# Substitutions in a minibinder against adenosylmethionine decarboxylase

The target was adenosylmethionine decarboxylase from *Thermocladium modestius*.

Target sequence: MFGEIWGVDPKVLQDEGYLRSLVIEAAEVANMHLAEVRSWRFGGGDKGGVSVIALVLESHIAIHTWPDHSYATIDVYTCGGHSLPWRAFDHLIGKLRPERFTKTIINRSSQ

Starting binder: SMSPLEEARQALEEAREALKNVKDPHALFLFVMDNLVEIVRNMPETEDPEELEEFEKLKEEFYDIAEEVIEKIPEEFS

A model of the two together, with the target as the first chain:
Amino acid sequence: MFGEIWGVDPKVLQDEGYLRSLVIEAAEVANMHLAEVRSWRFGGGDKGGVSVIALVLESHIAIHTWPDHSYATIDVYTCGGHSLPWRAFDHLIGKLRPERFTKTIINRSSQ
Amino acid sequence: SMSPLEEARQALEEAREALKNVKDPHALFLFVMDNLVEIVRNMPETEDPEELEEFEKLKEEFYDIAEEVIEKIPEEFS
């Protein structure tokens, strides 16, 4: 799944620690097995955003933020019958409370 | 047949080449993520310290590419 979200509080989108905790929670509610979590800040000053990546056994969860646009992207991908990727996505939406979002199913084969 | 380490090296070269003219930033990001997942899956099964060190270096190089590509993913903000 790929999602775009708009109208999120910029202070939330700048909070690396909180966003990291949200991604970890999202993996847990989706029954995903975390292998590694990595986060960093990118850009500078008031344009700076946060990236959080969680590597799970079969794929990943990622969030990337642009606080000066109140905007973020969300990736939730899993392989396996026991994982519930929509729960991870819905958890992130419920916590981030965007004014508007999109959700797209992405075919991962190369074209 | 290629080892997981050799596959990771080849994939890194492919990702670096794609960085020169990024046509689909999100697709490149997903390619990098797939390779990061494979690296972290192989590291617990790797006993040779020299191979573990090389996996760690490759992992950091893939993260460097991810950091460069992320800013290109949004097409519009409205």

Nothing was measured in a laboratory: all structures and effects on binding were computed predictions.

## H26V, L36F, V37Y and F77L

Together, H26V, L36F, V37Y and F77L ranked far lower than the starting design. Originally, binder H26 hydrogen-bonded to target D75, L36 and V37 rested on target L55 and S59, and F77 lay against target W66, H69 and Y71. The variant could not be placed reliably, so contacts could not explain the drop.

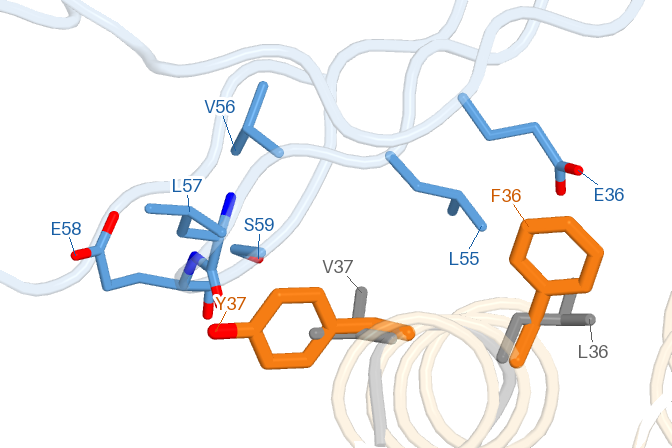
V37Y and L36F are overlaid on the earlier pose near target L55 and S59, with old side chains gray, new ones orange and target residues blue. Throughout, dashed lines are the polar contacts of just the one model drawn; some don't hold up in repeat predictions, and the text doesn't count them.

## H26I

H26I alone was predicted to destabilize the complex greatly. In binder helix 2, histidine had touched target F2 and hydrogen-bonded to D75, whereas isoleucine made no lasting contact. Binder P74 and S78 also lost contacts with target Y71 and R100. A nonpolar, branched side chain may have been a poor neighbor for the aspartate.

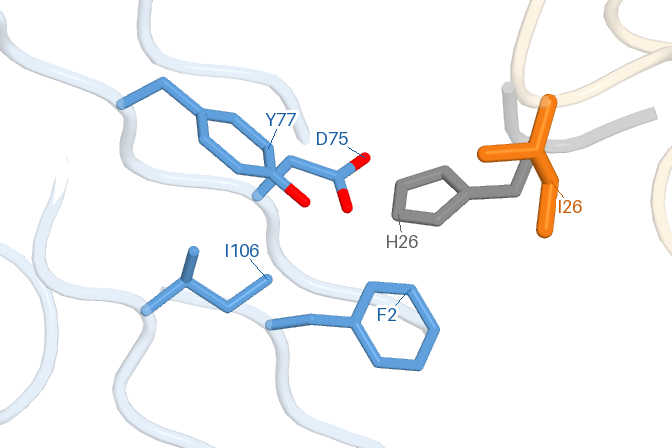
H26I is shown with target F2, D75 and Y77.

## E67K

The charge reversal E67K, in helix 3, was predicted to be neutral and was not kept. Either side chain lay against target W40. The same P74 and S78 contacts disappeared as with H26I, suggesting that their loss had not caused that earlier drop.

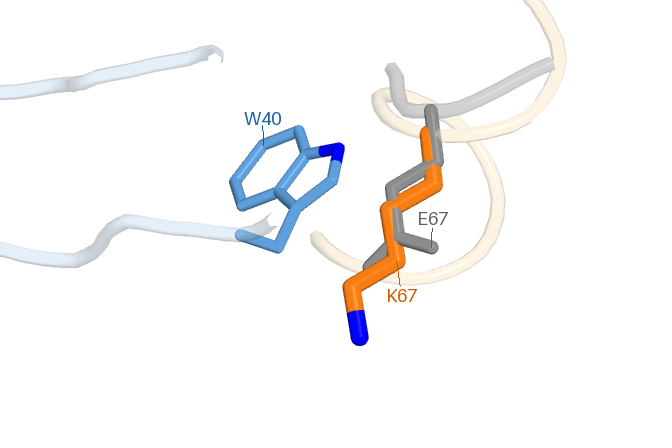
E67K is shown beside target W40.

## F29R

With F29R, the design ranked far lower. The helix 2 phenylalanine had covered I53, A62 and H64 on the target's strands. Arginine instead formed a salt bridge with target E4 and a hydrogen bond with Y71, in a different binding pose. The largely nonpolar patch probably could not accommodate a charge.

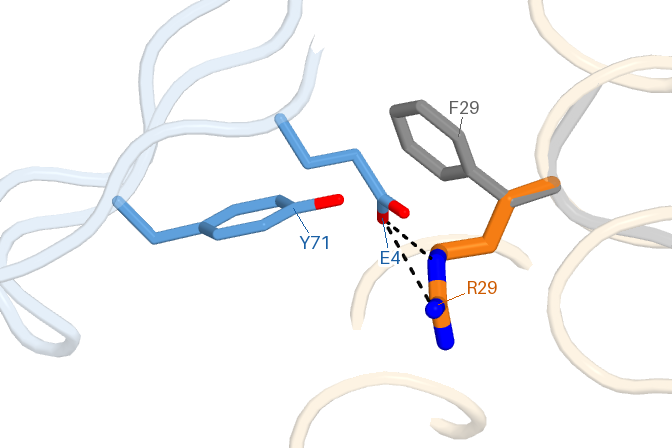
F29R is shown near target E4 and Y71, with the old binder overlaid on the new pose.

## V40L, M43Y, I70L and E76M

The combination of V40L, M43Y, I70L and E76M was predicted to be strongly deleterious. Binder I70 had touched target W40, F42, H64 and W66, but leucine retained only H64. Binder L40 traded target A35 for E36, M76 settled against target E4, W6 and Y71, and Y43 found no stable partner. Reduced aromatic packing may have mattered, although no substitution was isolated.

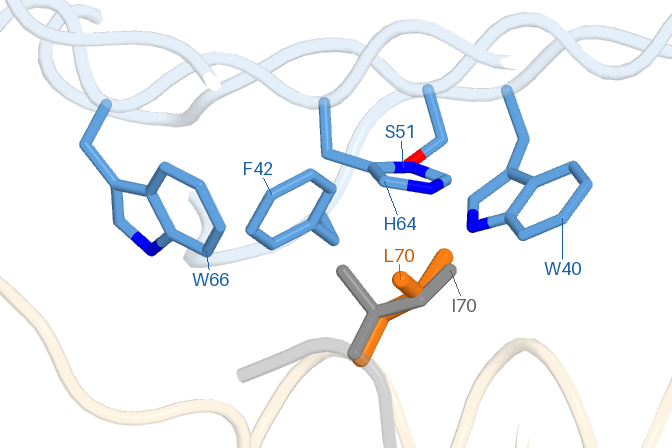
I70L is shown among target W40, F42, H64 and W66.

## P74H

P74H ranked higher and became the best design so far. Proline, late in helix 3, had rested on target W66 and Y71. Histidine reached target F42 and G49 and hydrogen-bonded to S51 and the T65 backbone, while its own backbone bonded to W66. Unlike proline, histidine can donate hydrogen bonds from both ring and backbone. Elsewhere, binder R41 and Y63 gained packing, while H26 lost its contacts, so its bond to target D75 was apparently not indispensable.

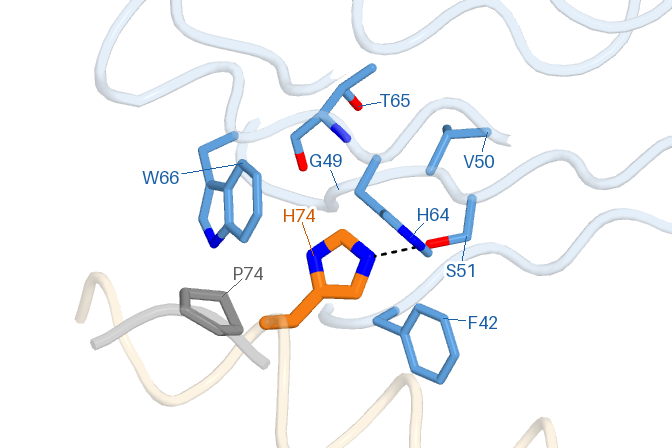
P74H is shown with target F42, S51, T65 and W66, with the old binder overlaid on the new pose.

## H74M

H74M left the ranking about level, so histidine stayed. Methionine gave up the bonds to target S51 and T65 but packed against F42, H64 and W66 and kept the backbone bond to W66. Filling this site and making that backbone bond may therefore have mattered more than the ring's polarity.

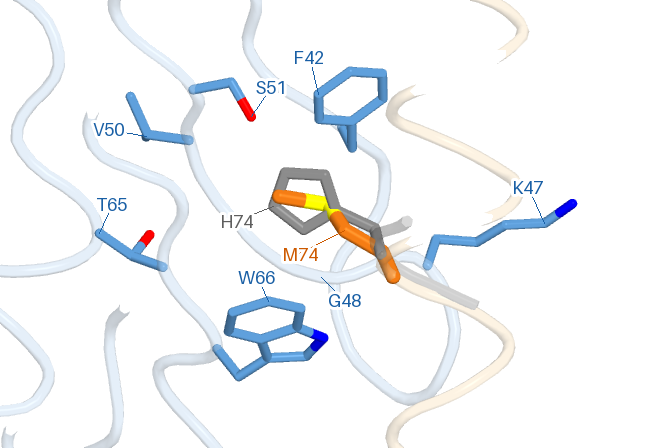
H74M is shown near target F42, S51 and W66.

## M33A, P44R, I73Y and E76M

Jointly, M33A, P44R, I73Y and E76M were predicted to stabilize the complex, and all were carried forward with H74. Binder R44 hydrogen-bonded to target H33 and touched L57, where proline had lacked a partner. Binder Y73 kept target W66, added H64 and hydrogen-bonded to T73, as suits a ring bearing a hydroxyl. Binder M76 gained nonpolar contact with target W66 and Y71.

The smaller A33 kept target H60 but lost I53, and binder H26 regained its contacts. Broader coverage plausibly explained the gain, though the credit belonged to the group.

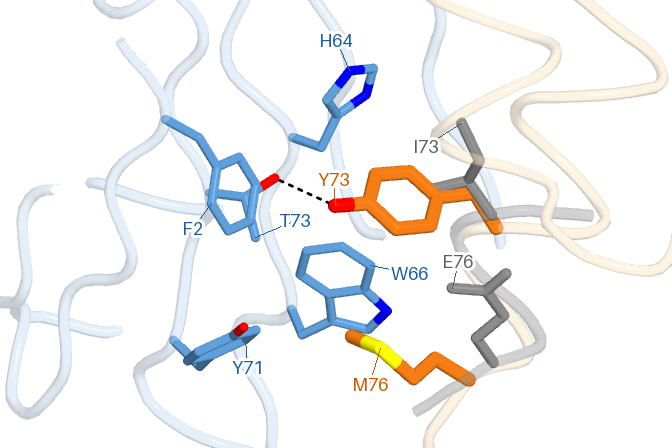
I73Y and E76M are shown with target H64, W66, Y71 and T73.

## I70F

I70F ranked lower than the best design so far. Phenylalanine touched the same target residues as isoleucine: W40, F42, S51 and H64. However, binder A66 lost target W40, and binder K59 came near the like-charged target R38. The bulkier ring may have shifted helix 3.

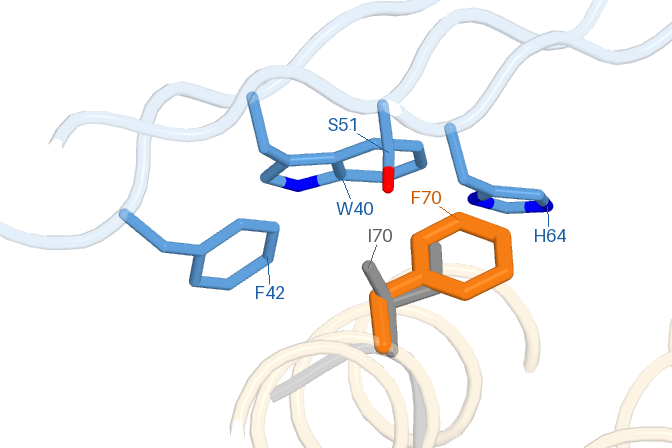
I70F is shown among target W40, F42, S51 and H64.

## E68G, I70L, E71A and F77L

The predicted effect of E68G, I70L, E71A and F77L was neutral, and they were set aside. Binder position 68 stayed out of contact, L70 lost target H64, and A71 still touched target F42. Binder L77 preserved packing against target W66 and Y71, suggesting that a ring was not required at this loop position.

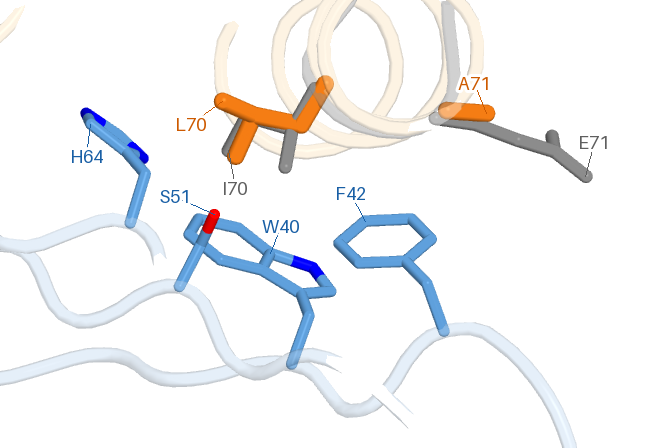
I70L and E71A are shown with target W40, F42 and H64.

## K59N

K59N ranked about the same and was not adopted. A hydrogen bond replaced the salt bridge from helix 3 to target E36, so an uncharged polar partner appeared sufficient.

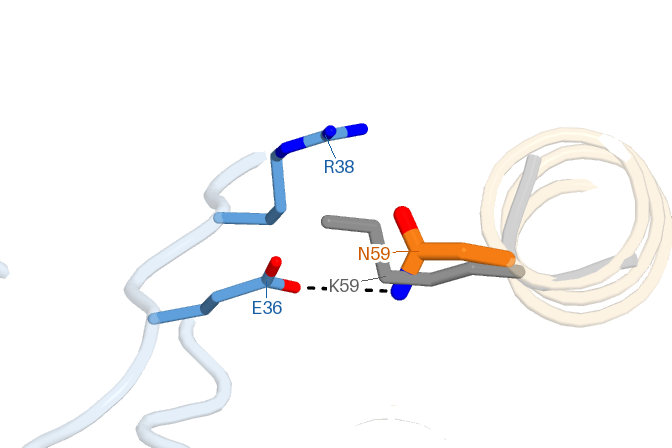
K59N is shown beside target E36 and R38.

## L30Y, R41E, K59R and E67K

Combining L30Y, R41E, K59R and E67K was predicted to destabilize the complex. Binder Y30 left target Y77 for H60 and a hydrogen bond to D75, while E41 bonded to the target backbone at E58 instead of L57. Binder R59 kept the salt bridge but approached the positive target R38, and K67 packed as before. Repulsion, together with packing lost by binder V40, R44 and A66, may have outweighed the new bond.

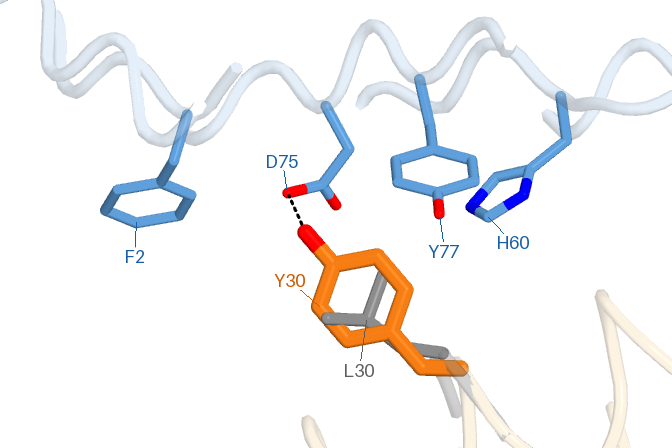
L30Y is shown with target H60, D75 and Y77.

## F29V, L30R, A33S and K59L

The design carrying F29V, L30R, A33S and K59L ranked lower. Binder V29 only grazed the patch that phenylalanine had covered, and L59 could not form the salt bridge with target E36. Binder R30 and S33 kept the contacts with target Y77 and H60. The losses at 29 and 59 were plausible causes, but neither was tested alone.

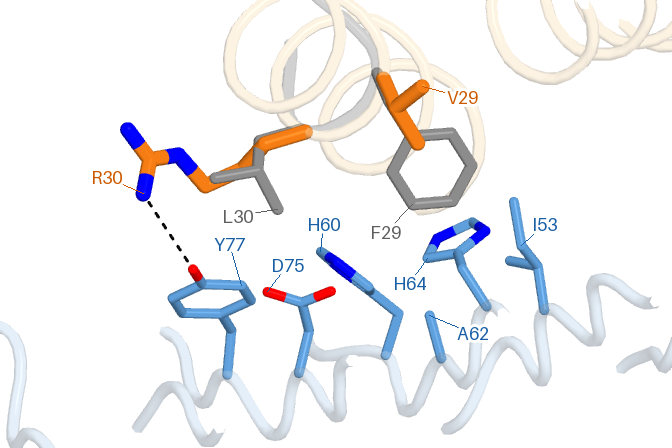
F29V and L30R are shown with target I53, A62, H64 and Y77.

## D34L, R44K, I70L and F77Y

D34L, R44K, I70L and F77Y were predicted to be neutral as a set and were not retained. Binder position 34 remained marginal, K44 kept target L57 without bonding to H33, and L70 again lost target H64. The new tyrosine still lay against target W66 and Y71, so most packing survived.

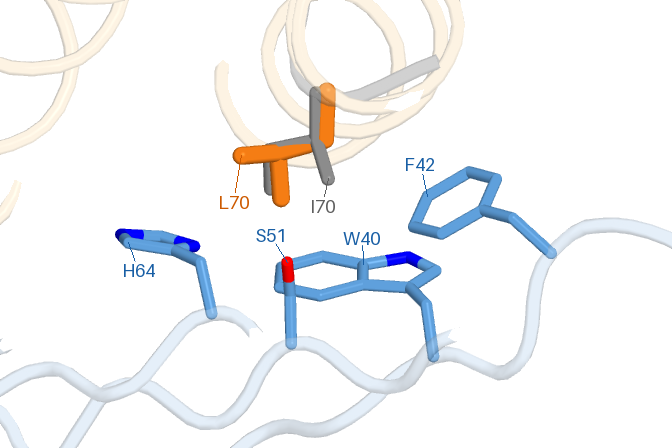
I70L is shown near target W40, F42, S51 and H64.

## R44L, E67K, I70L and H74M

The ranking hardly moved with R44L, E67K, I70L and H74M, and the best design so far stood. Hydrogen bonds to target H33, S51 and T65 disappeared, but packing against L57, W40 and F42 persisted. Nonpolar contact seemed able to stand in for those bonds.

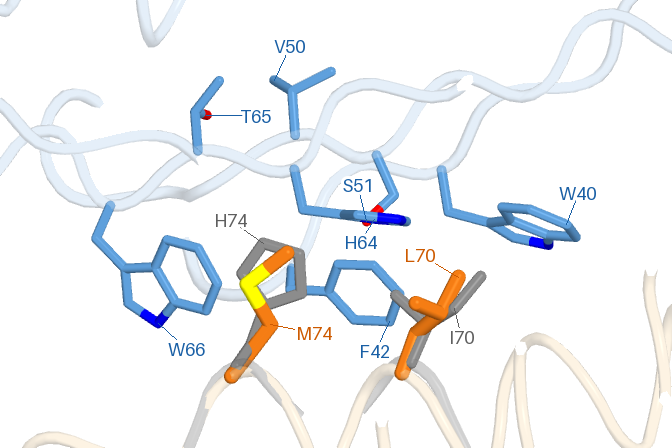
H74M and I70L are shown with target W40, F42, H64 and W66.

## H26K, Y63R, A66V and F77M

Introducing H26K, Y63R, A66V and F77M was predicted to be severely deleterious. Binder Y63 had hydrogen-bonded to target E36 and lain across R38 and W40, and binder A66 had also touched that tryptophan. Arginine might have been repelled by target R38, but the variant had no dependable pose, and the contacting residues H26 and F77 had changed too.

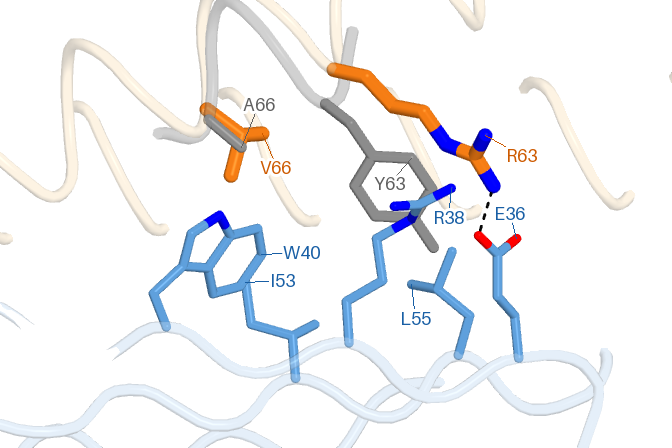
Y63R and A66V are shown with target E36, R38 and W40.

## E50K

E50K was predicted to be neutral and was not kept. Neither side chain at this helix 3 position made lasting contact with the target, which probably explained the tolerance.

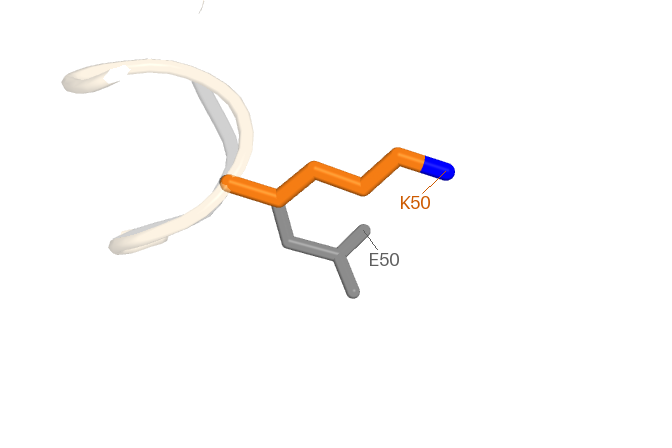
E50K is shown with no target residue close enough to draw.

## What the predictions favor

The best design overall carried M33A, P44R, I73Y, P74H and E76M, and ranked far higher than the start.

Final binder: SMSPLEEARQALEEAREALKNVKDPHALFLFVADNLVEIVRNMRETEDPEELEEFEKLKEEFYDIAEEVIEKYHEMFS

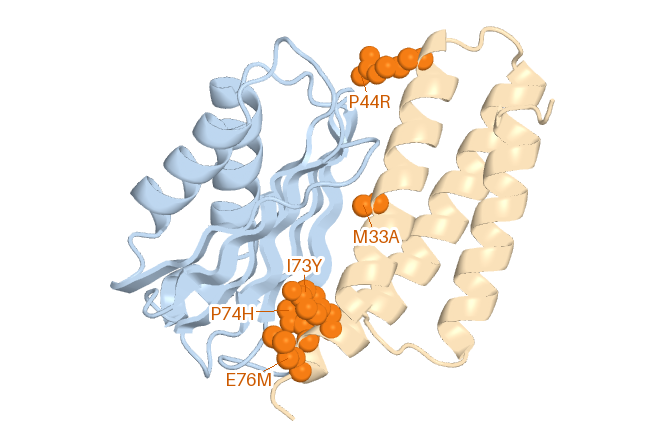
The final complex is shown with the target pale blue, the binder pale orange and the substituted side chains as orange spheres.

The predictions favored broad nonpolar coverage of the target's strands by binder helices 2 and 3. Histidine at 26 suited target F2 and D75, and phenylalanine at 29 suited target I53, A62 and H64. Against target W40, F42, W66 and Y71, the higher-ranking designs had tyrosine at 63, isoleucine or (in some combinations) leucine at 70, histidine or methionine at 74, and an aromatic residue or leucine at 77. Binder A33, R44, Y73 and M76 were favored as a group, while 59 accepted lysine or asparagine, and 50 and 67 accepted either charge.

The predictions argued against isoleucine at 26, arginine at 29, phenylalanine at 70 and proline at 74, and more tentatively against shrinking F29 or bringing positive charge close to target R38.